# Side-chain changes in a nanobody designed against ribonuclease P protein component 1

Target, ribonuclease P protein component 1 from the TACK group of archaea: MITQNNIFYHELICLQTKVVDSRIKNLVGLSGKVVMETKNMLYIDDGTKVRAVPKKVSVFEFILPSGSSIKLSGVSIVGRPESRLSKMR

Starting nanobody (VHH): DVQLVESGGGVVQPGGSLRLSCVASGYTVSGAYSGWYRQAPGKEREKVAHITIGGNTDYADSAKGRFTISRDESKNTVYLQMNSLRPEDTAAYYCRAAVIALLTAYWGQGTLVTVSS

The predicted pose of the binder on its target:
Amino acid sequence: MITQNNIFYHELICLQTKVVDSRIKNLVGLSGKVVMETKNMLYIDDGTKVRAVPKKVSVFEFILPSGSSIKLSGVSIVGRPESRLSKMR
Amino acid sequence: DVQLVESGGGVVQPGGSLRLSCVASGYTVSGAYSGWYRQAPGKEREKVAHITIGGNTDYADSAKGRFTISRDESKNTVYLQMNSLRPEDTAAYYCRAAVIALLTAYWGQGTLVTVSS
């Protein structure tokens, strides 16, 4: 179960998210479910299209299963979940 | 071109079972985030189940313990096994796929499920 305590090293697929800021301005406000994650990108399904959003130039808000939200700089989630775990050592 | 074709719907008594199939063409099911949705008359379409590209599953509360989503890559098909069916499960059931390589989500045309005594 994903929580605010493990989100940095948890896979982000299935989470509801919103792009709250980005250097790519037409992505700001994009809201949807994360359907795929790579090292550098989140793929967000907005209901009709899938958008590839660069992590390191964007800021995301995620809705946790608890119903609470967390805002994260995309730089902090660059990498695959297993790679992020080793960085936390 | 992408096509999703649902089948397996029908009329069944309460407590019965049905297996829905969604045959995909134009993409490989292993490259998509797939799901089943349903819409009862006069209601909004709601999530039933999803399966991630990696094979992890997620269910709406109303489906947990009774329904199972799966896929068969050799037949390029996504399934919804529905057990212990109830009258409130009566709806049109739709397959949906968010296809990563195409950056687009696609819907099937739907299959009807009626649960009545």

The target site comprised strand residues C14, K33, V35, M36, Y43, D45, V50 and A52, and loop residues E11, I13 and G47 to K49. The binder's CDR1 and CDR2 lay against I13, C14, K33, V35 and M36, while CDR3 reached from V35 and Y43 to the G47 to K49 loop. Both chains are numbered sequentially, without an antibody scheme.

All structures and binding effects were computed predictions, not measurements. Each round altered the incumbent, the best design up to that point.

## The CDR3 base and neighbouring loops

Round 1 combined R96→L and A105→L. Binder R96 had formed a salt bridge with target D45 and a hydrogen bond to the G47 backbone, while binder A105 shared a backbone hydrogen bond with target T48. With both changes, predicted affinity fell sharply. The variant could not be placed reliably, plausibly because leucine cannot replace arginine's polar contacts, although either change could have contributed.

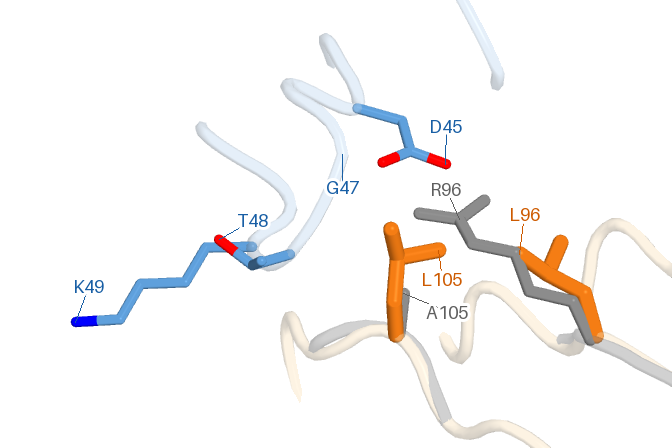
R96→L and A105→L are overlaid on the incumbent's pose, with old side chains gray, new ones orange and target D45, G47, T48 and K49 blue. The close-ups each come from a single predicted structure, whose polar contacts are dashed; the description keeps to bonds found in a majority of the models.

Round 2 examined T52→G and A105→H, at binder residues that had touched target I13 and T48, respectively. Modelled binding was greatly diminished, and no dependable arrangement emerged. Lost packing at glycine or a poorly accommodated histidine ring could have been responsible.

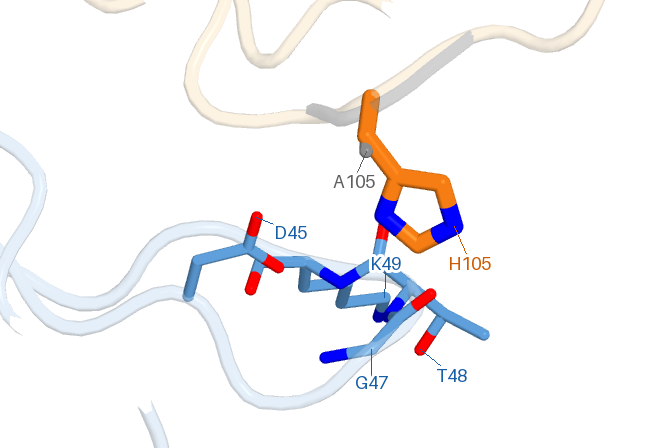
A105→H is overlaid on the incumbent's pose beside target D45, G47, T48 and K49.

Round 3 paired Y33→R with I100→F. Binder Y33 had rested against target I13, C14, K33 and V35, and binder I100 against V35, M36 and Y43. The pair markedly reduced predicted affinity and left the binding mode uncertain. Arginine may have been repelled by target K33, or phenylalanine may have been too bulky.

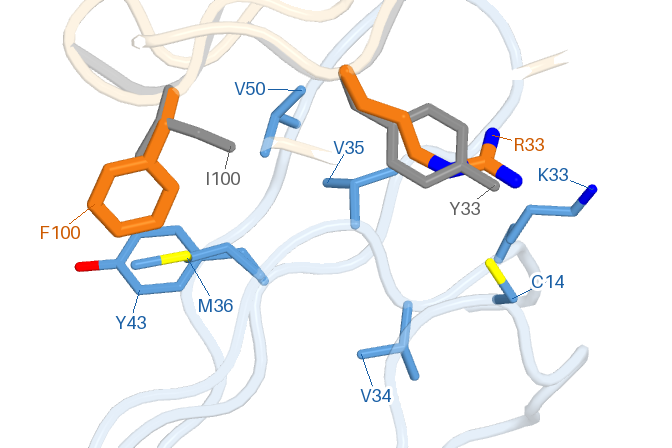
Y33→R and I100→F are superimposed on the incumbent's pose near target K33, V35, M36 and Y43.

Round 4 introduced A105→V, where alanine had met target T48 through its backbone. When the binder carried valine, expected affinity rose, and the variant became the incumbent. V105 kept the hydrogen bond and added packing against target T48 and K49, suggesting that a compact branched side chain covered loop surface beyond alanine's reach.

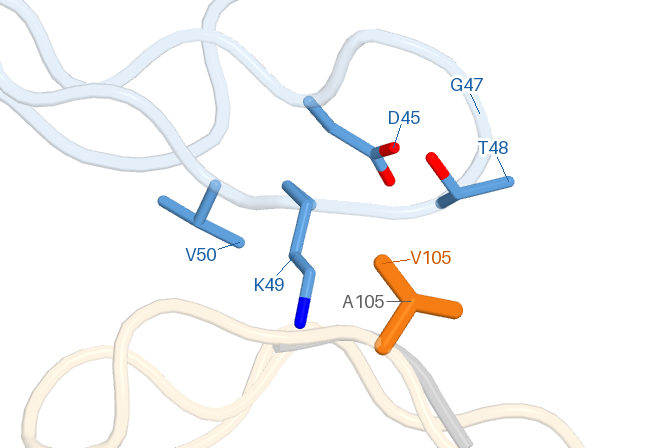
A105→V is shown with target G47, T48, K49 and V50.

Round 5 tested I100→M, at a residue that now touched target M36 and Y43. Predicted binding was diminished. Methionine additionally reached target V35 and V50, but binder Y33 lost contact with target K33. The wider reach perhaps failed to repay that loss and the cost of ordering a flexible chain.

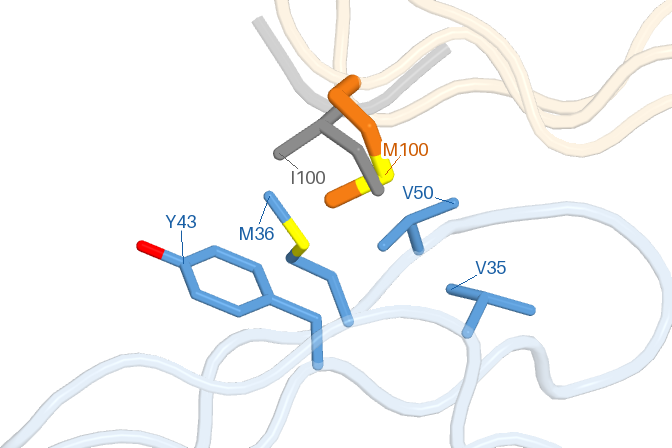
I100→M is shown among target V35, M36, Y43 and V50.

Round 6 combined N56→S and R96→K. Binder N56 had grazed target E11, and R96 had engaged target D45 and G47. The changes reduced computed affinity. S56 made no lasting contact, K96 kept the salt bridge without the G47 hydrogen bond, and binder A98 gained contact with target V35. Lysine probably could not serve both partners as arginine's broad guanidinium group did, though its effect was not isolated.

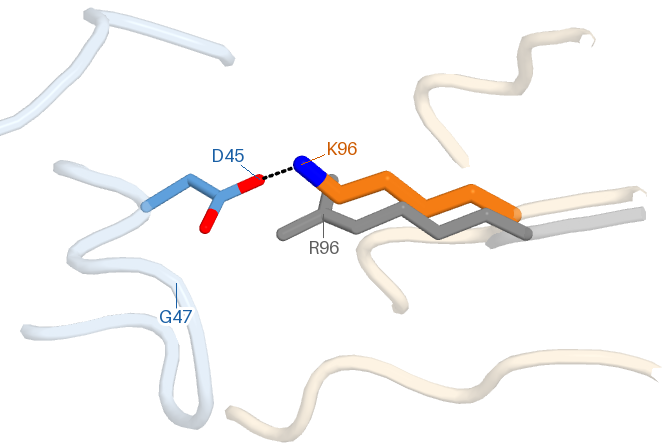
R96→K is shown beside target D45 and G47.

Round 7 applied R96→P alone to the same partner of target D45 and G47. With proline there, predicted affinity dropped steeply, and no reliable complex was obtained. Proline offers neither charge nor a hydrogen-bond donor, and may also have distorted the strand entering CDR3.

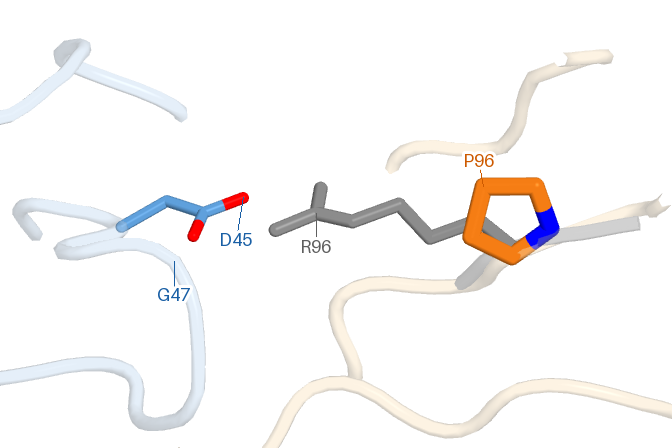
R96→P is overlaid on the incumbent's pose beside target D45 and G47.

Round 8 examined T104→N, where threonine had hydrogen-bonded to the backbone of target T48. Modelled binding was enhanced, and N104 joined V105 in the incumbent. Asparagine only brushed target T48, K49 and V50, and binder V105 lost its backbone hydrogen bond, so the contacts did not explain the gain.

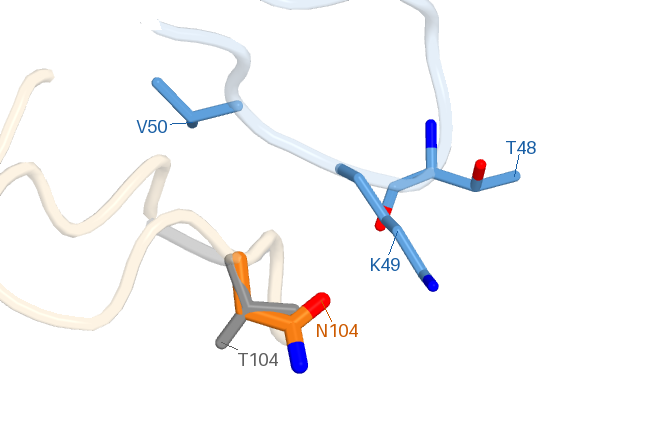
T104→N is shown with target T48, K49 and V50.

## The strand face around target V35 and Y43

Round 9 paired Y33→I with N104→F. The tyrosine had covered target I13, C14, K33 and V35, and the asparagine had skimmed T48 to V50. The changes strongly reduced predicted affinity. Binder I33 touched only target V35, while F104 lay against T48 and K49. Binder I100 and V105 gained contacts, including the restored T48 hydrogen bond, but R96 lost its bond to target G47. These gains apparently could not offset the losses at binder positions 33 and 96.

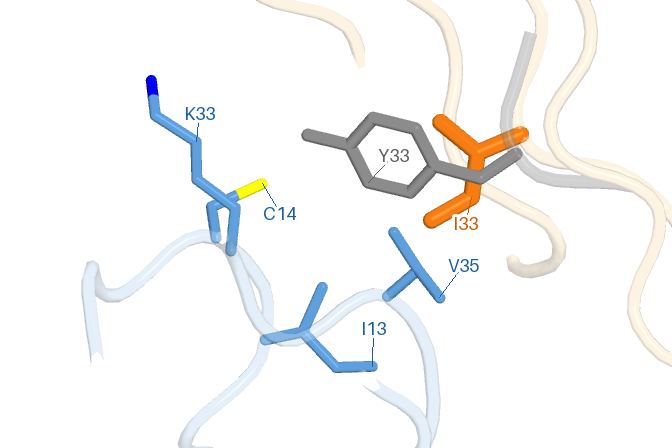
Y33→I is shown with target I13, C14, K33 and V35.

Round 10 combined I100→A and L103→R. Binder I100 had contacted target M36 and Y43, while L103 nestled against target Y43 and V50 and shared a backbone hydrogen bond with V50. With this pair, expected affinity fell substantially. A100 retained both partners, and R103 kept the hydrogen bond but packed against target A52 instead. Losing leucine's hydrophobic fit seemed the likelier cause.

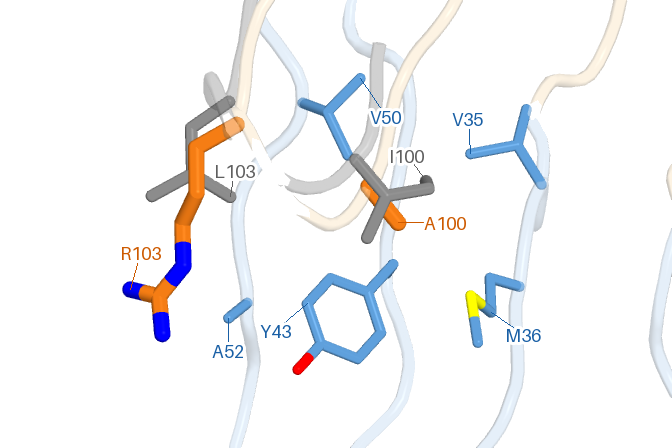
I100→A and L103→R are shown with target M36, Y43, V50 and A52.

Round 11 tested Y33→Q and A98→T. The tyrosine had spanned target I13, C14, K33 and V35, and the alanine had touched D45. Predicted binding was severely diminished, with no trustworthy placement. Glutamine may have been a poor substitute for the ring, or threonine may have crowded the interface.

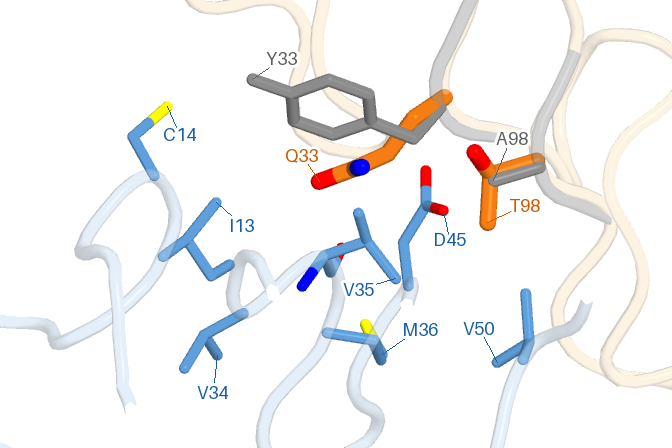
Y33→Q and A98→T are superimposed on the incumbent's pose near target I13, C14, V35 and D45.

Round 12 paired Y33→F, at that same tyrosine, with I53→V, at a CDR2 residue that had touched target M36. The changes enhanced computed affinity, and both were carried forward. Binder F33 retained target C14, K33 and V35 but not I13, and V53 still met M36. A ring without its hydroxyl may have suited this largely nonpolar patch, but neither change could be credited alone.

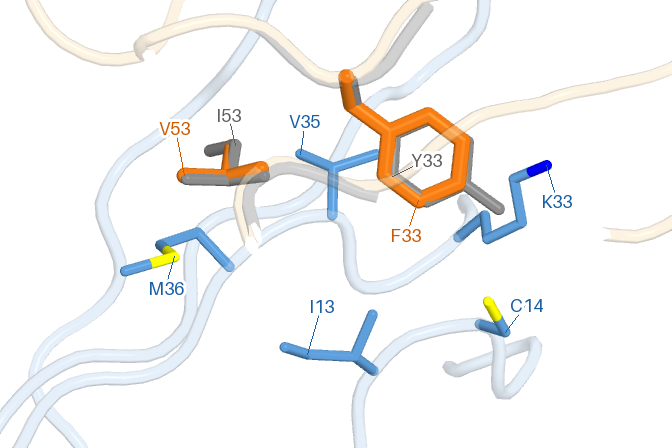
Y33→F and I53→V are shown with target I13, C14, K33, V35 and M36.

Round 13 introduced A98→P, where alanine now lay against target V35. When the binder carried it, predicted affinity fell sharply. Proline touched both V35 and D45 on the target, so lost packing was no explanation. Its ring may have strained the CDR3 backbone.

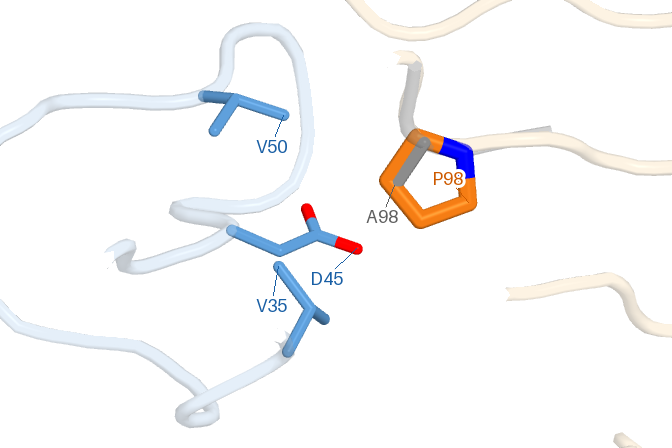
A98→P is shown with target V35, D45 and V50.

Round 14 examined I100→A alone, at the contact with target M36 and Y43. Modelled binding was essentially unaffected, and the incumbent kept isoleucine. Alanine preserved both contacts, and binder A98 gained one with target D45. Bulk here thus appeared dispensable, pointing to L103→R as the main liability in round 10, albeit in a slightly different background.

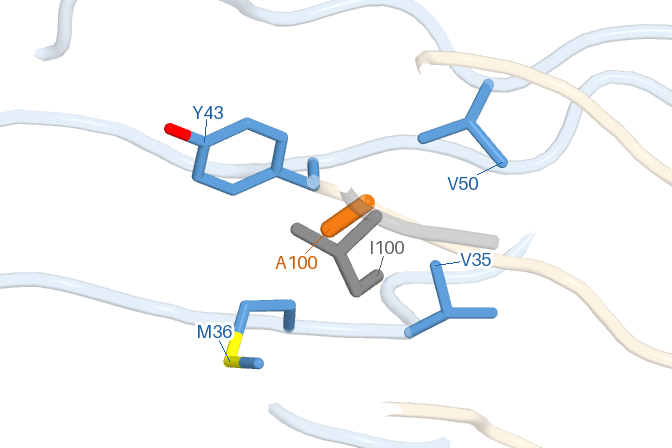
I100→A is shown among target V35, M36, Y43 and V50.

Round 15 combined F33→L and L103→V, at binder residues that had covered target C14, K33 and V35, and Y43 and V50, respectively. The pair greatly reduced predicted affinity and left the docking unresolved. Since both replacements were hydrophobic, shape and reach probably mattered at one or both positions.

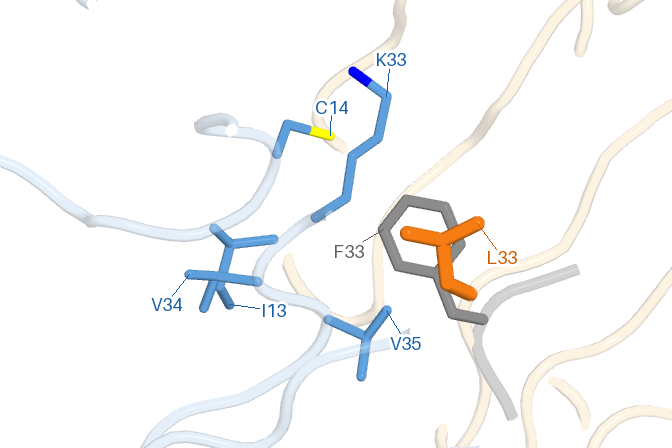
F33→L is shown with target I13, C14, K33 and V35.

Round 16 paired A98→D with L103→S. The alanine had touched target V35, and the leucine Y43 and V50. With both changes, expected affinity dropped steeply, and the binder had no well-defined position. Aspartate may have been repelled by target D45, while small, polar serine could hardly reproduce leucine's packing.

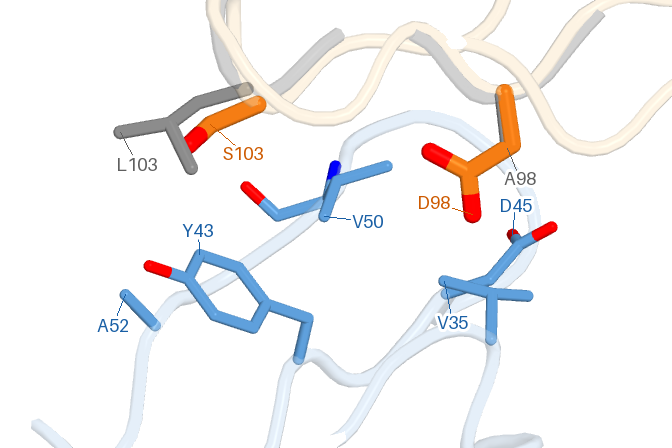
A98→D and L103→S are overlaid on the incumbent's pose near target V35, Y43, D45 and V50.

Round 17 tested F33→K and I100→V. The phenylalanine had contacted target C14, K33 and V35, and the isoleucine M36 and Y43. Predicted binding was strongly diminished, and no convincing complex formed. Because position 100 had tolerated alanine, the likelier cause was replacing the ring with a positive charge beside the target's own K33.

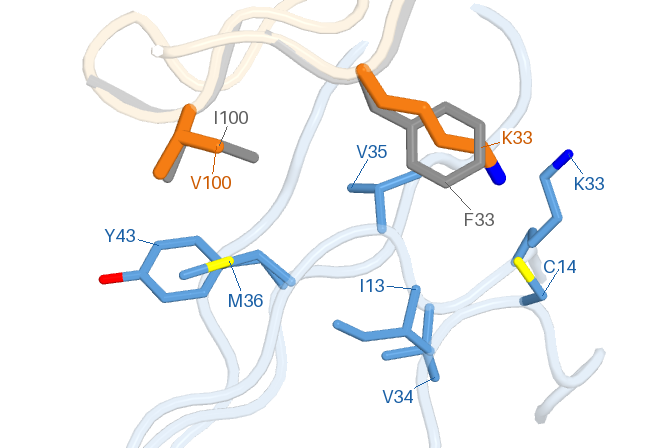
F33→K and I100→V are superimposed on the incumbent's pose near target C14, K33, V35, M36 and Y43.

## The interface as a whole

The best design carried Y33→F, I53→V, T104→N and A105→V. Its interface was confidently modelled, and its predicted binding was far better than that of the starting nanobody.

Final sequence: DVQLVESGGGVVQPGGSLRLSCVASGYTVSGAFSGWYRQAPGKEREKVAHITVGGNTDYADSAKGRFTISRDESKNTVYLQMNSLRPEDTAAYYCRAAVIALLNVYWGQGTLVTVSS

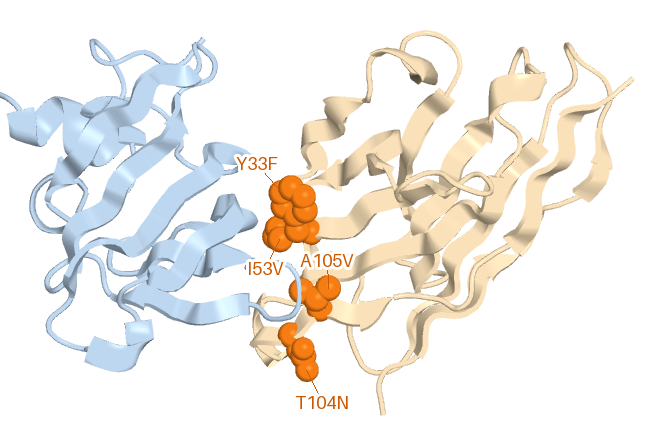
The final complex is shown with the target pale blue, the binder pale orange and side chains that differ from the start as orange spheres.

The predictions favored hydrophobic cover of the target's strands beside a charged anchor. On the binder, this meant an aromatic ring at position 33 against target C14, K33 and V35, leucine at 103 against Y43 and V50, and arginine at 96 bridging D45 and the G47 backbone. They also favored valine at 105 against target T48 and K49 and, for unclear reasons, asparagine at 104. Valine at 53 sufficed to reach target M36, alanine suited 98, and 100 accepted isoleucine or alanine better than methionine.

The predictions disfavored proline at binder position 96 or 98. They also disfavored non-aromatic residues at 33, shorter or polar residues at 103, threonine or aspartate at 98, and leucine or histidine at 105, although these were tested only in paired changes. Additional contacts alone were no reliable guide to better predicted binding.